# Fitting a helical minibinder to ATP synthase subunit delta

An exposed patch of phenylalanine, leucine and isoleucine poses a problem of both shape and charge. A binder has to cover these oily side chains closely enough to displace water, while accommodating the polar and charged groups around them. The patch considered here lies on a mostly helical surface of ATP synthase subunit delta from an unclassified member of candidate division Zixibacteria.

Target sequence: MRETRVAHRYAHALFQVAINREIVDMMASELFQLRSFAEKDGHFLQFLEAPQILREDKAKLIKTLFATRLSQPMVSFILLLIEKNRIEFLAEIAREFEELLENYRDIIKARVTTAVPVDDKFKELLRIKLERLTGKKIEVIHRIDREIIGGIVVQLNFKVIDRSVRYELESLRHDLMSLKVY

Starting binder, 71 residues: PAVFKFMGVYTKWKKTGDFKKFREESKKVLEEAKREGEEEDYRQILKALIQIEIEYGSDEGVIEYLELLLQ

Predicted structure:
Amino acid sequence: MRETRVAHRYAHALFQVAINREIVDMMASELFQLRSFAEKDGHFLQFLEAPQILREDKAKLIKTLFATRLSQPMVSFILLLIEKNRIEFLAEIAREFEELLENYRDIIKARVTTAVPVDDKFKELLRIKLERLTGKKIEVIHRIDREIIGGIVVQLNFKVIDRSVRYELESLRHDLMSLKVY
Amino acid sequence: PAVFKFMGVYTKWKKTGDFKKFREESKKVLEEAKREGEEEDYRQILKALIQIEIEYGSDEGVIEYLELLLQ
């Protein structure tokens, strides 16, 4: 249980670094490779865990042998795990990272247009309501457009929920034109 | 992949202290990597062996691996 929280914290920190550096897909691919190698025949993990090998010798060999296969951030991360005696969590860290990536890709950007500024509390309540309605994670991107006169327009990918005053007035106009035909 | 086989050979050496056997097994891994077309692994293992021969081995060992790397 404590070890699971530790692996989650490493995965989360690594994931944030990957996002900030725009290397998420590369790091995911590298972690998948490392997990696979660690599980296949054990030579890699056996080397990393061997107490008879000095940490600096492990560092030298990893840098030399993986210079063309692993990115510098990944090499640095492996060395951190060796330093902290956390290398046995590598497979779980990779699994947690993949889960974070799947959740990240499942985020819908909700483009929200209002006629006037709204506060952060309103944006948060809207995000929660949209998440409940869609069953997905929502990122609210707010803008102001006085042309809607009032109310709110929400765009979820290709779907639009237009509850603006402009829309209600145009809808009423359309309904009145239909009655004239009658 | 040859680099992982080499890591196994290296770990065994550090456990046993048998440098002579390390050299023999390392050459087998190199030959297999070349035979299997694992060119990048072959080159990276050679670089590691040169460094190890400088630190623990002999001038003859360094020359042998360097000649292979420069081909």

Every structure and binding effect described here is predicted by computation, and none is measured.

The binder's first helix lays V3, F4, F6, M7 and Y10 across a hydrophobic surface formed by target F37, F44, F47, I53, L61, L65 and F66. Its third helix runs alongside, with Q44 on target L65, E40 on target T68, and D41 in a salt bridge with target R69. Each mutant is made from, and compared with, the best design so far, called the template.

## M to L at position 7, Q to M at position 51

Together, these mutations strengthen predicted binding to the target. L7 occupies the place M7 held among target F44, F47, L65 and F66, offering a less flexible hydrophobic side chain. On the third helix, Q51 has no lasting contact, whereas M51 reaches target K60 and T64. Either change could account for the gain, and both enter the template.

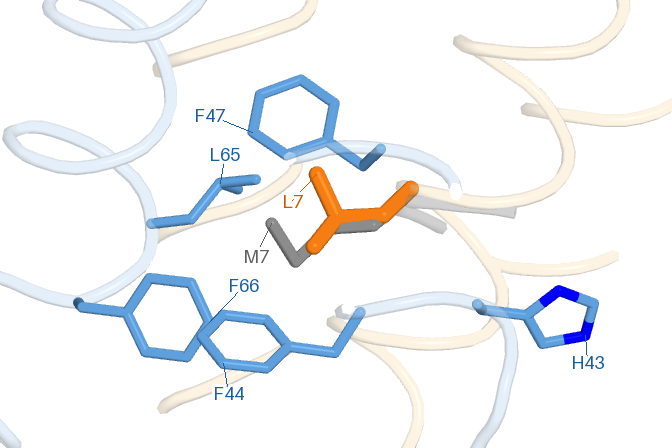
M to L at position 7 beside target F44, F47, L65 and F66, with the old side chain gray, the new one orange and target residues blue. Throughout, dashed lines are the polar contacts of just the one model drawn; some don't hold up in repeat predictions, and the text doesn't count them.

## K to L at position 21, E to V at position 40

This pair, compared with the template, is predicted to preserve affinity. Position 21, on the second helix, is away from the target in both forms. V40 still rests on target T68 but cannot make the glutamate's hydrogen bond to it, while binder Q44 gains one to the backbone of target T64. The bond to T68 thus seems dispensable, or at least replaceable. The template stays as it is.

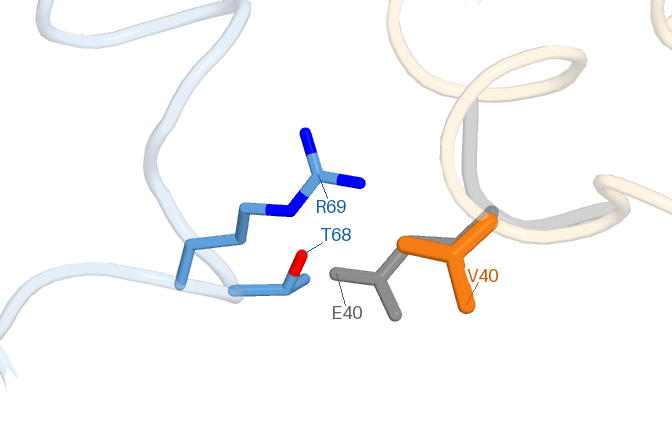
E to V at position 40, with target T68 and R69.

## F to V at position 4, L to F at position 7, K to R at position 14

Under these mutations, predicted binding is essentially unaffected. The small V4 keeps target F37 but loses F44 and F66, and binder V3 also loses F66. The larger F7 retains the leucine's partners and adds target L61. R14 stays on target I53 and forms a salt bridge with target D57. Gains and losses may cancel, and none of the mutations is kept.

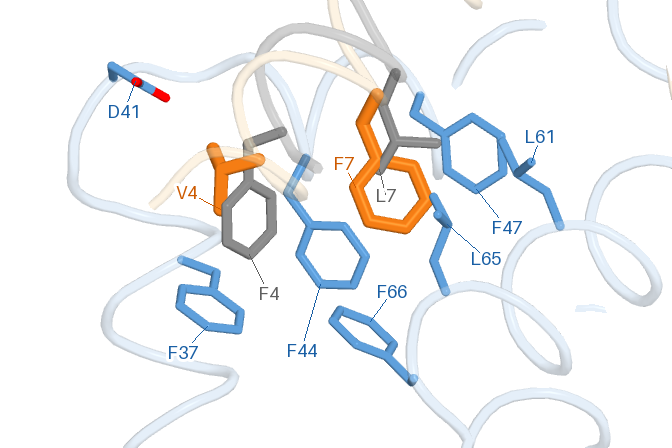
L to F at position 7 and F to V at position 4, with target F37, F44, F47, L61, L65 and F66.

## D to T at position 41, A to Y at position 48

Given this pair, predicted binding drops steeply, and the mutant cannot be placed reliably on the target. Threonine lacks the charge with which binder D41 pairs with target R69. A48 only grazes target L61, T64 and L65, and a tyrosine ring may be too large for that gap. Either could be responsible, and both are discarded.

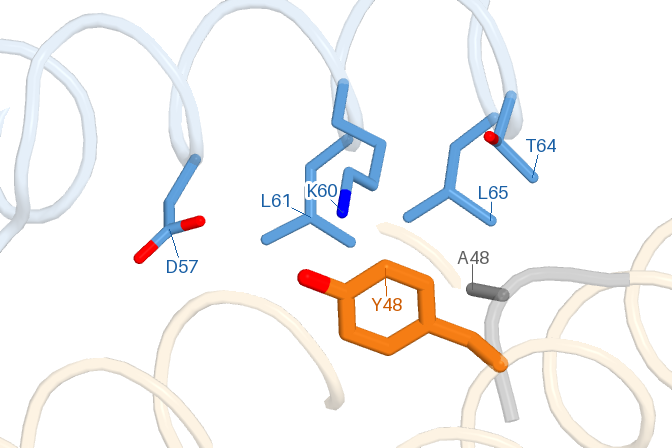
A to Y at position 48, with target K60, L61, T64 and L65.

## P to M at position 1, F to I at position 4, A to V at position 48

Binding after these mutations is predicted to improve. M1 lies against target F37 and R69, which the proline only brushes. I4 keeps the phenylalanine's contacts with target F37, F44 and F66 and adds target D41. V48 settles onto target L61, T64 and L65, although binder M51 loses T64. Closer nonpolar packing is a plausible cause, but the individual shares are unknown. This mutant becomes the template.

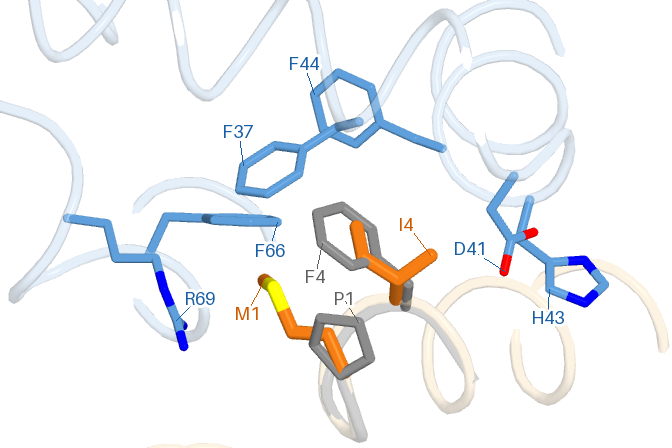
F to I at position 4 and P to M at position 1, with target F37, D41, F44, F66 and R69.

## D to V at position 41, Q to R at position 44

These mutations greatly weaken predicted binding, leaving no dependable model of the complex. Valine removes the salt bridge to target R69. Arginine replaces a neutral side chain lying on target L65 with a long cation, which could be unwelcome so near R69. Losing binder D41 again accompanies a large setback, though again alongside another mutation. Neither is retained.

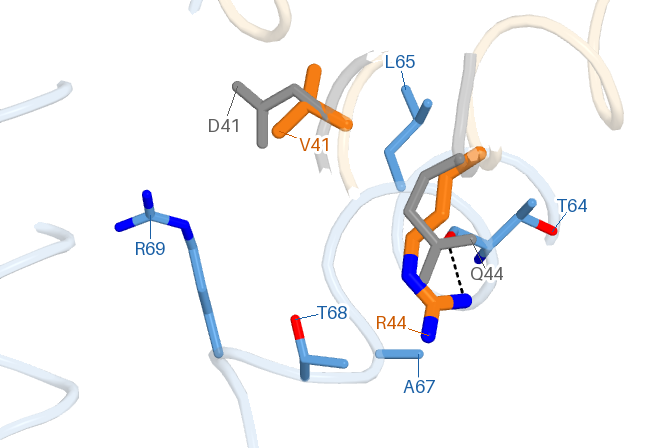
Q to R at position 44 and D to V at position 41, with target T64, L65, T68 and R69.

## Y to S at position 10

This mutation, compared with the template, is predicted to reduce affinity sharply, and no binding arrangement emerges with confidence. The Y10 ring covers target F47, I53 and L61. Serine keeps a hydroxyl but is far too short to span them. Since nothing else changes, the loss belongs to this position, most likely to the missing ring. The template keeps Y10.

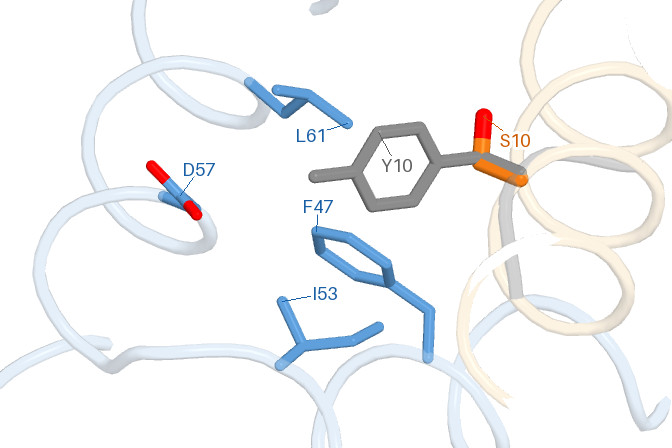
Y to S at position 10, laid onto the template's pose, with target F47, I53, D57 and L61.

## Y to D at position 10, K to E at position 15, E to D at position 40

Under these mutations, predicted binding is worse, and the binder sits differently on the target. Y10's packing, K15's light touch on target Q52 and E40's hydrogen bond to target T68 all disappear, and none of the replacements finds a stable partner. A small carboxylate is a poor substitute for a ring on a hydrophobic surface, consistent with the serine result, although the other mutations may contribute. The mutant is set aside.

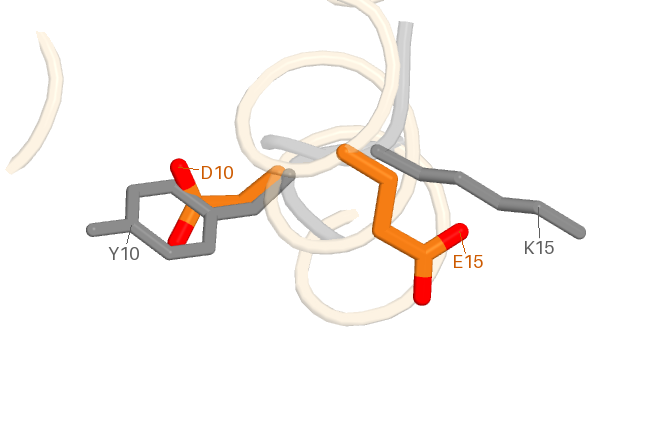
Y to D at position 10 and K to E at position 15, with the old binder laid onto the new pose and no target residue near enough to draw.

## F to N at position 6, K to V at position 15, Q to W at position 44

With this combination, predicted binding falls a long way, and the binder's placement becomes uncertain. In the template, F6 and Q44 both lie against target L65, while K15 just reaches target Q52. Asparagine removes hydrophobic cover from L65 and tryptophan may crowd it, so this region may be disturbed from both helices at once. The template is unchanged.

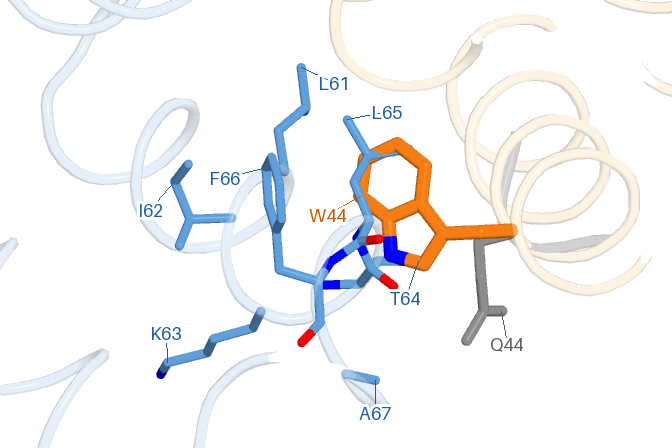
Q to W at position 44, laid onto the template's pose, with target L61, T64, L65 and F66.

## K to R at position 28

Predicted binding after this mutation is about the same. The exchange conserves positive charge on the second helix, where neither residue engages the target. Binder E40 loses its hydrogen bond to target T68, another sign that this bond matters little. K28 stays.

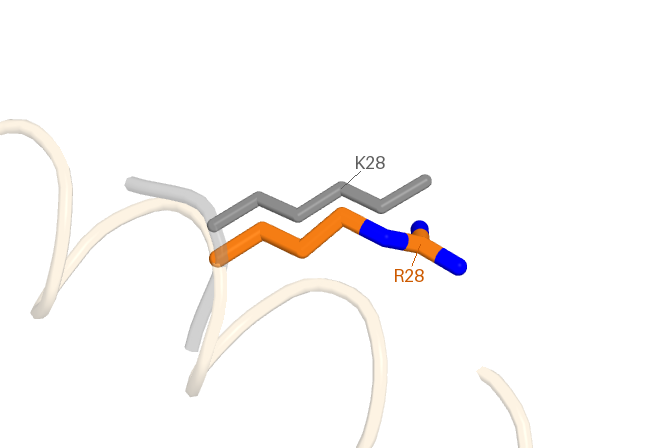
K to R at position 28, with no target residue near enough to draw.

## L to A at position 7, E to L at position 40, D to S at position 41

These mutations severely weaken predicted binding, and the complex cannot be modelled with confidence. Alanine probably leaves a void where L7 meets target F44, F47, L65 and F66. L40 cannot hydrogen-bond to target T68, and S41 cannot form a salt bridge with target R69. Because valine is tolerated at 40, positions 7 and 41 are the likelier causes. None of these is carried forward.

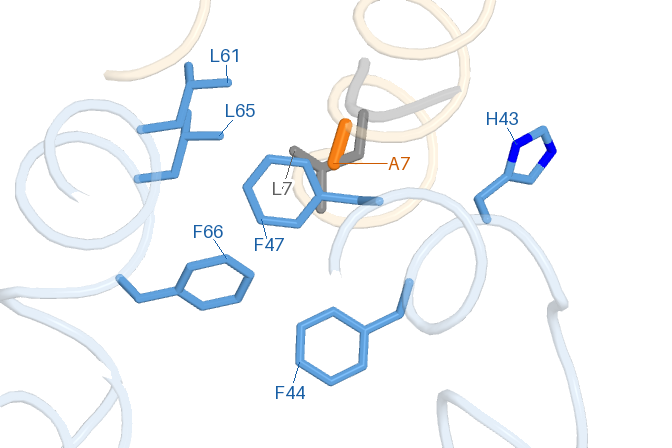
L to A at position 7, with target F44, F47, L61, L65 and F66.

## S to T at position 58

This mutation is predicted to preserve the template's affinity. It adds a methyl group in a binder loop that makes no sustained contact with the target before or after. The template keeps its serine.

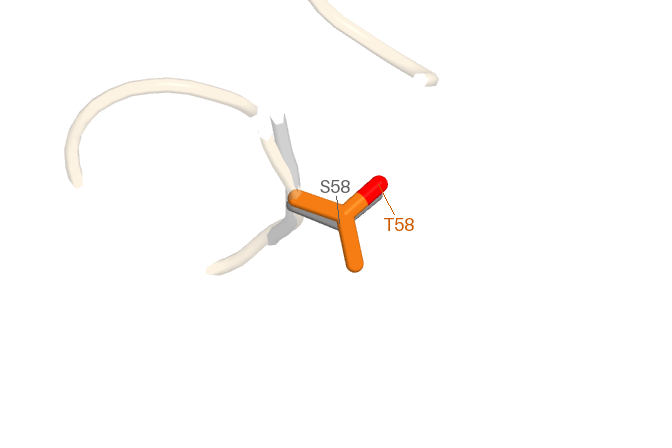
S to T at position 58, with no target residue near enough to draw.

## I to T at position 4, F to M at position 6, V to I at position 48

Under these mutations, predicted binding is much worse, with no trustworthy placement of the binder. Threonine brings a hydroxyl to where I4 meets target F37, F44 and F66. Methionine removes the ring lying on target L65, and isoleucine adds bulk against target L61, T64 and L65. Each change is modest, but their costs may accumulate. All are discarded.

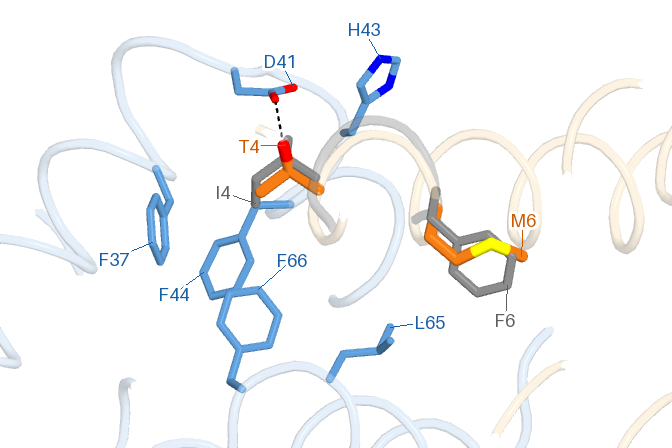
I to T at position 4 and F to M at position 6, with target F37, F44, L65 and F66.

## L to N at position 70

Given this mutation, predicted binding rises. Position 70 lies near the end of the binder's fourth helix, and neither leucine nor asparagine holds a contact with the target. The interface therefore offers no explanation, though an effect on the binder's own fold or surface is possible. N70 joins the template.

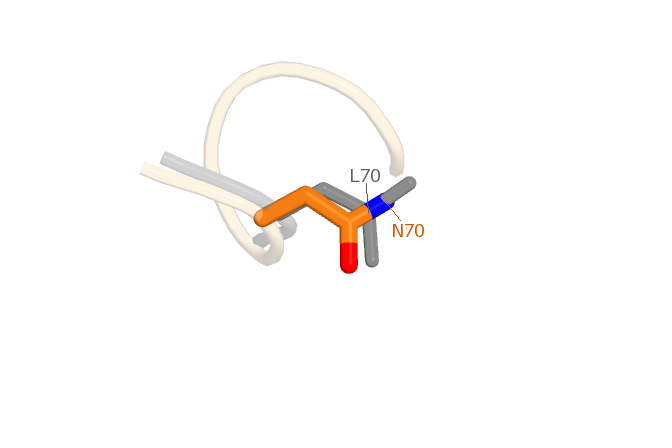
L to N at position 70, with no target residue near enough to draw.

## K to E at position 20

Binding after this mutation is predicted to stay level. The charge reverses, but on the second helix, with no target partner for either side chain. The mutation is not adopted.

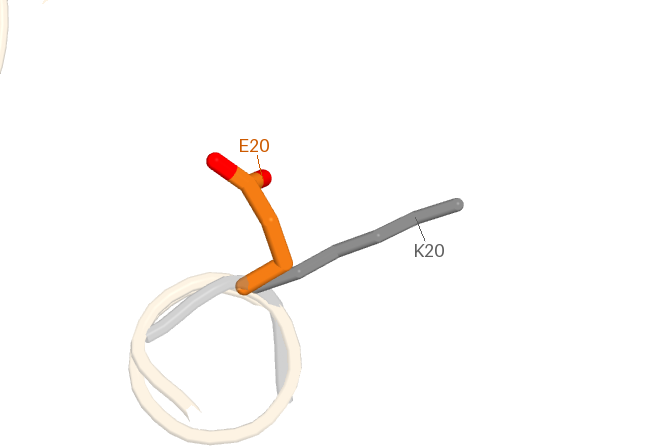
K to E at position 20, with no target residue near enough to draw.

## L to K at position 66

This mutation strengthens predicted binding. Like position 70, binder position 66 is on the fourth helix and outside the interface, so contacts do not account for the gain. Both mutations replace leucine with a polar residue, which may suit this part of the binder better. K66 enters the template.

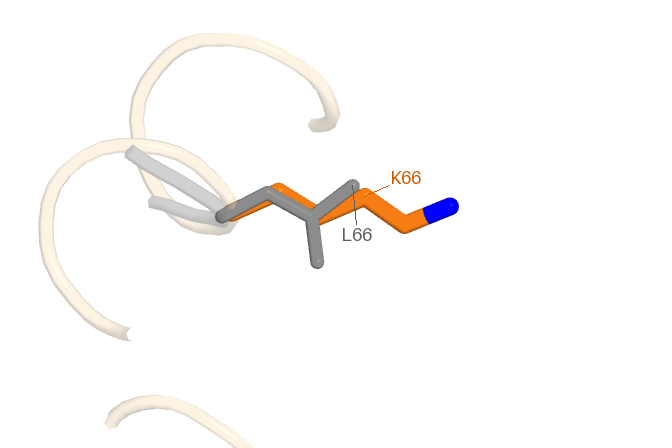
L to K at position 66, with no target residue near enough to draw.

## G to L at position 8

Compared with the template, this mutation is predicted to leave affinity much as it is. G8 scarcely meets target H43, whereas L8 packs against it. Binder I4 also gains H43 but loses target D41. Extra contact at this polar edge seems to bring no net benefit, and G8 stays.

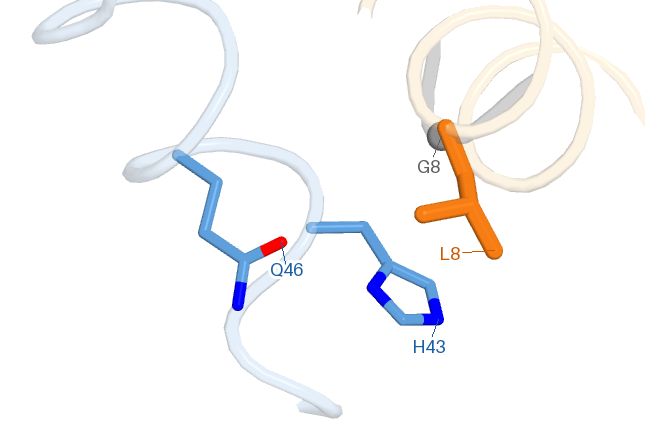
G to L at position 8, with target H43 and Q46.

## V to A at position 48

Under this mutation, predicted binding is essentially unaffected. A48 keeps target L65 but loses L61 and T64, and binder K47 also loses T64. This reversion isolates part of an earlier combination and suggests that its gain owes more to M1, I4 or both than to V48. The template nevertheless retains valine.

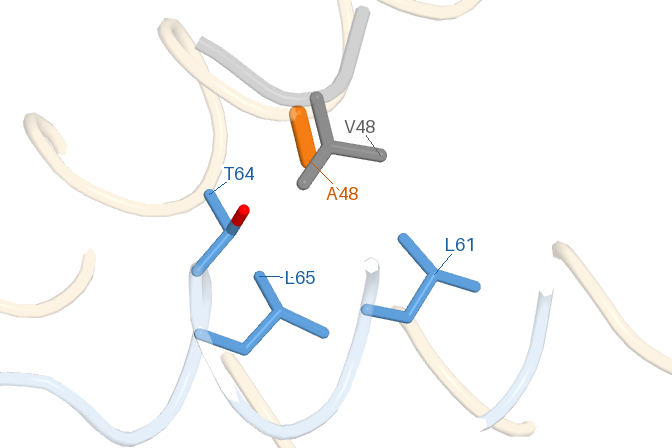
V to A at position 48, with target L61, T64 and L65.

## The resulting design

The best design carries M1, I4, L7, V48, M51, K66 and N70. It is predicted to bind far better than the starting binder, and its interface is modelled with confidence.

Final sequence: MAVIKFLGVYTKWKKTGDFKKFREESKKVLEEAKREGEEEDYRQILKVLIMIEIEYGSDEGVIEYKELLNQ

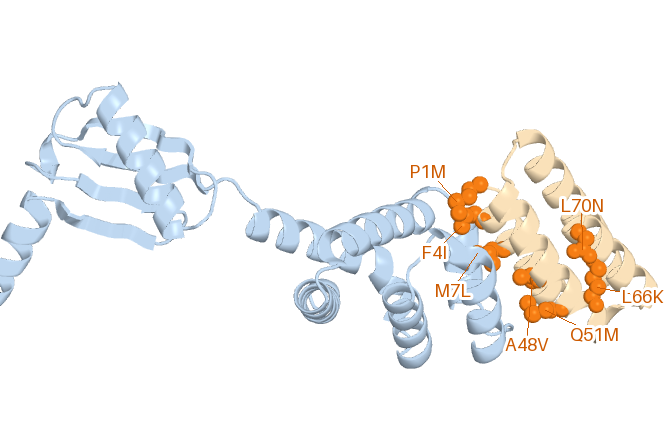
The final complex, with the target pale blue, the binder pale orange and side chains that differ from the start as orange spheres.

## What this target wants from a binder

The predictions favor a continuous hydrophobic face on the binder's first helix. The clearest requirement is at position 10, where tyrosine covers target F47, I53 and L61 and small polar replacements fare badly. Position 7 suits a substantial nonpolar residue such as leucine against target F44, F47, L65 and F66. M1 and I4 extend that face to target F37, and V3 and F6 cover target L65.

On the third helix, the predictions favor keeping D41 opposite target R69 and Q44 beside target T64 and L65. Every mutant that changes either is far worse, although neither is tested alone. Alanine or valine serves at position 48, while larger residues appear only in unsuccessful combinations. Position 40 can do without its hydrogen bond.

Away from the interface, polar residues at 66 and 70 are favored for reasons the contacts do not reveal. The changes to avoid, by these predictions, are stripping hydrophobic bulk from the center of the first helix and, less certainly, removing the charge at 41 or crowding target L65 from the third helix.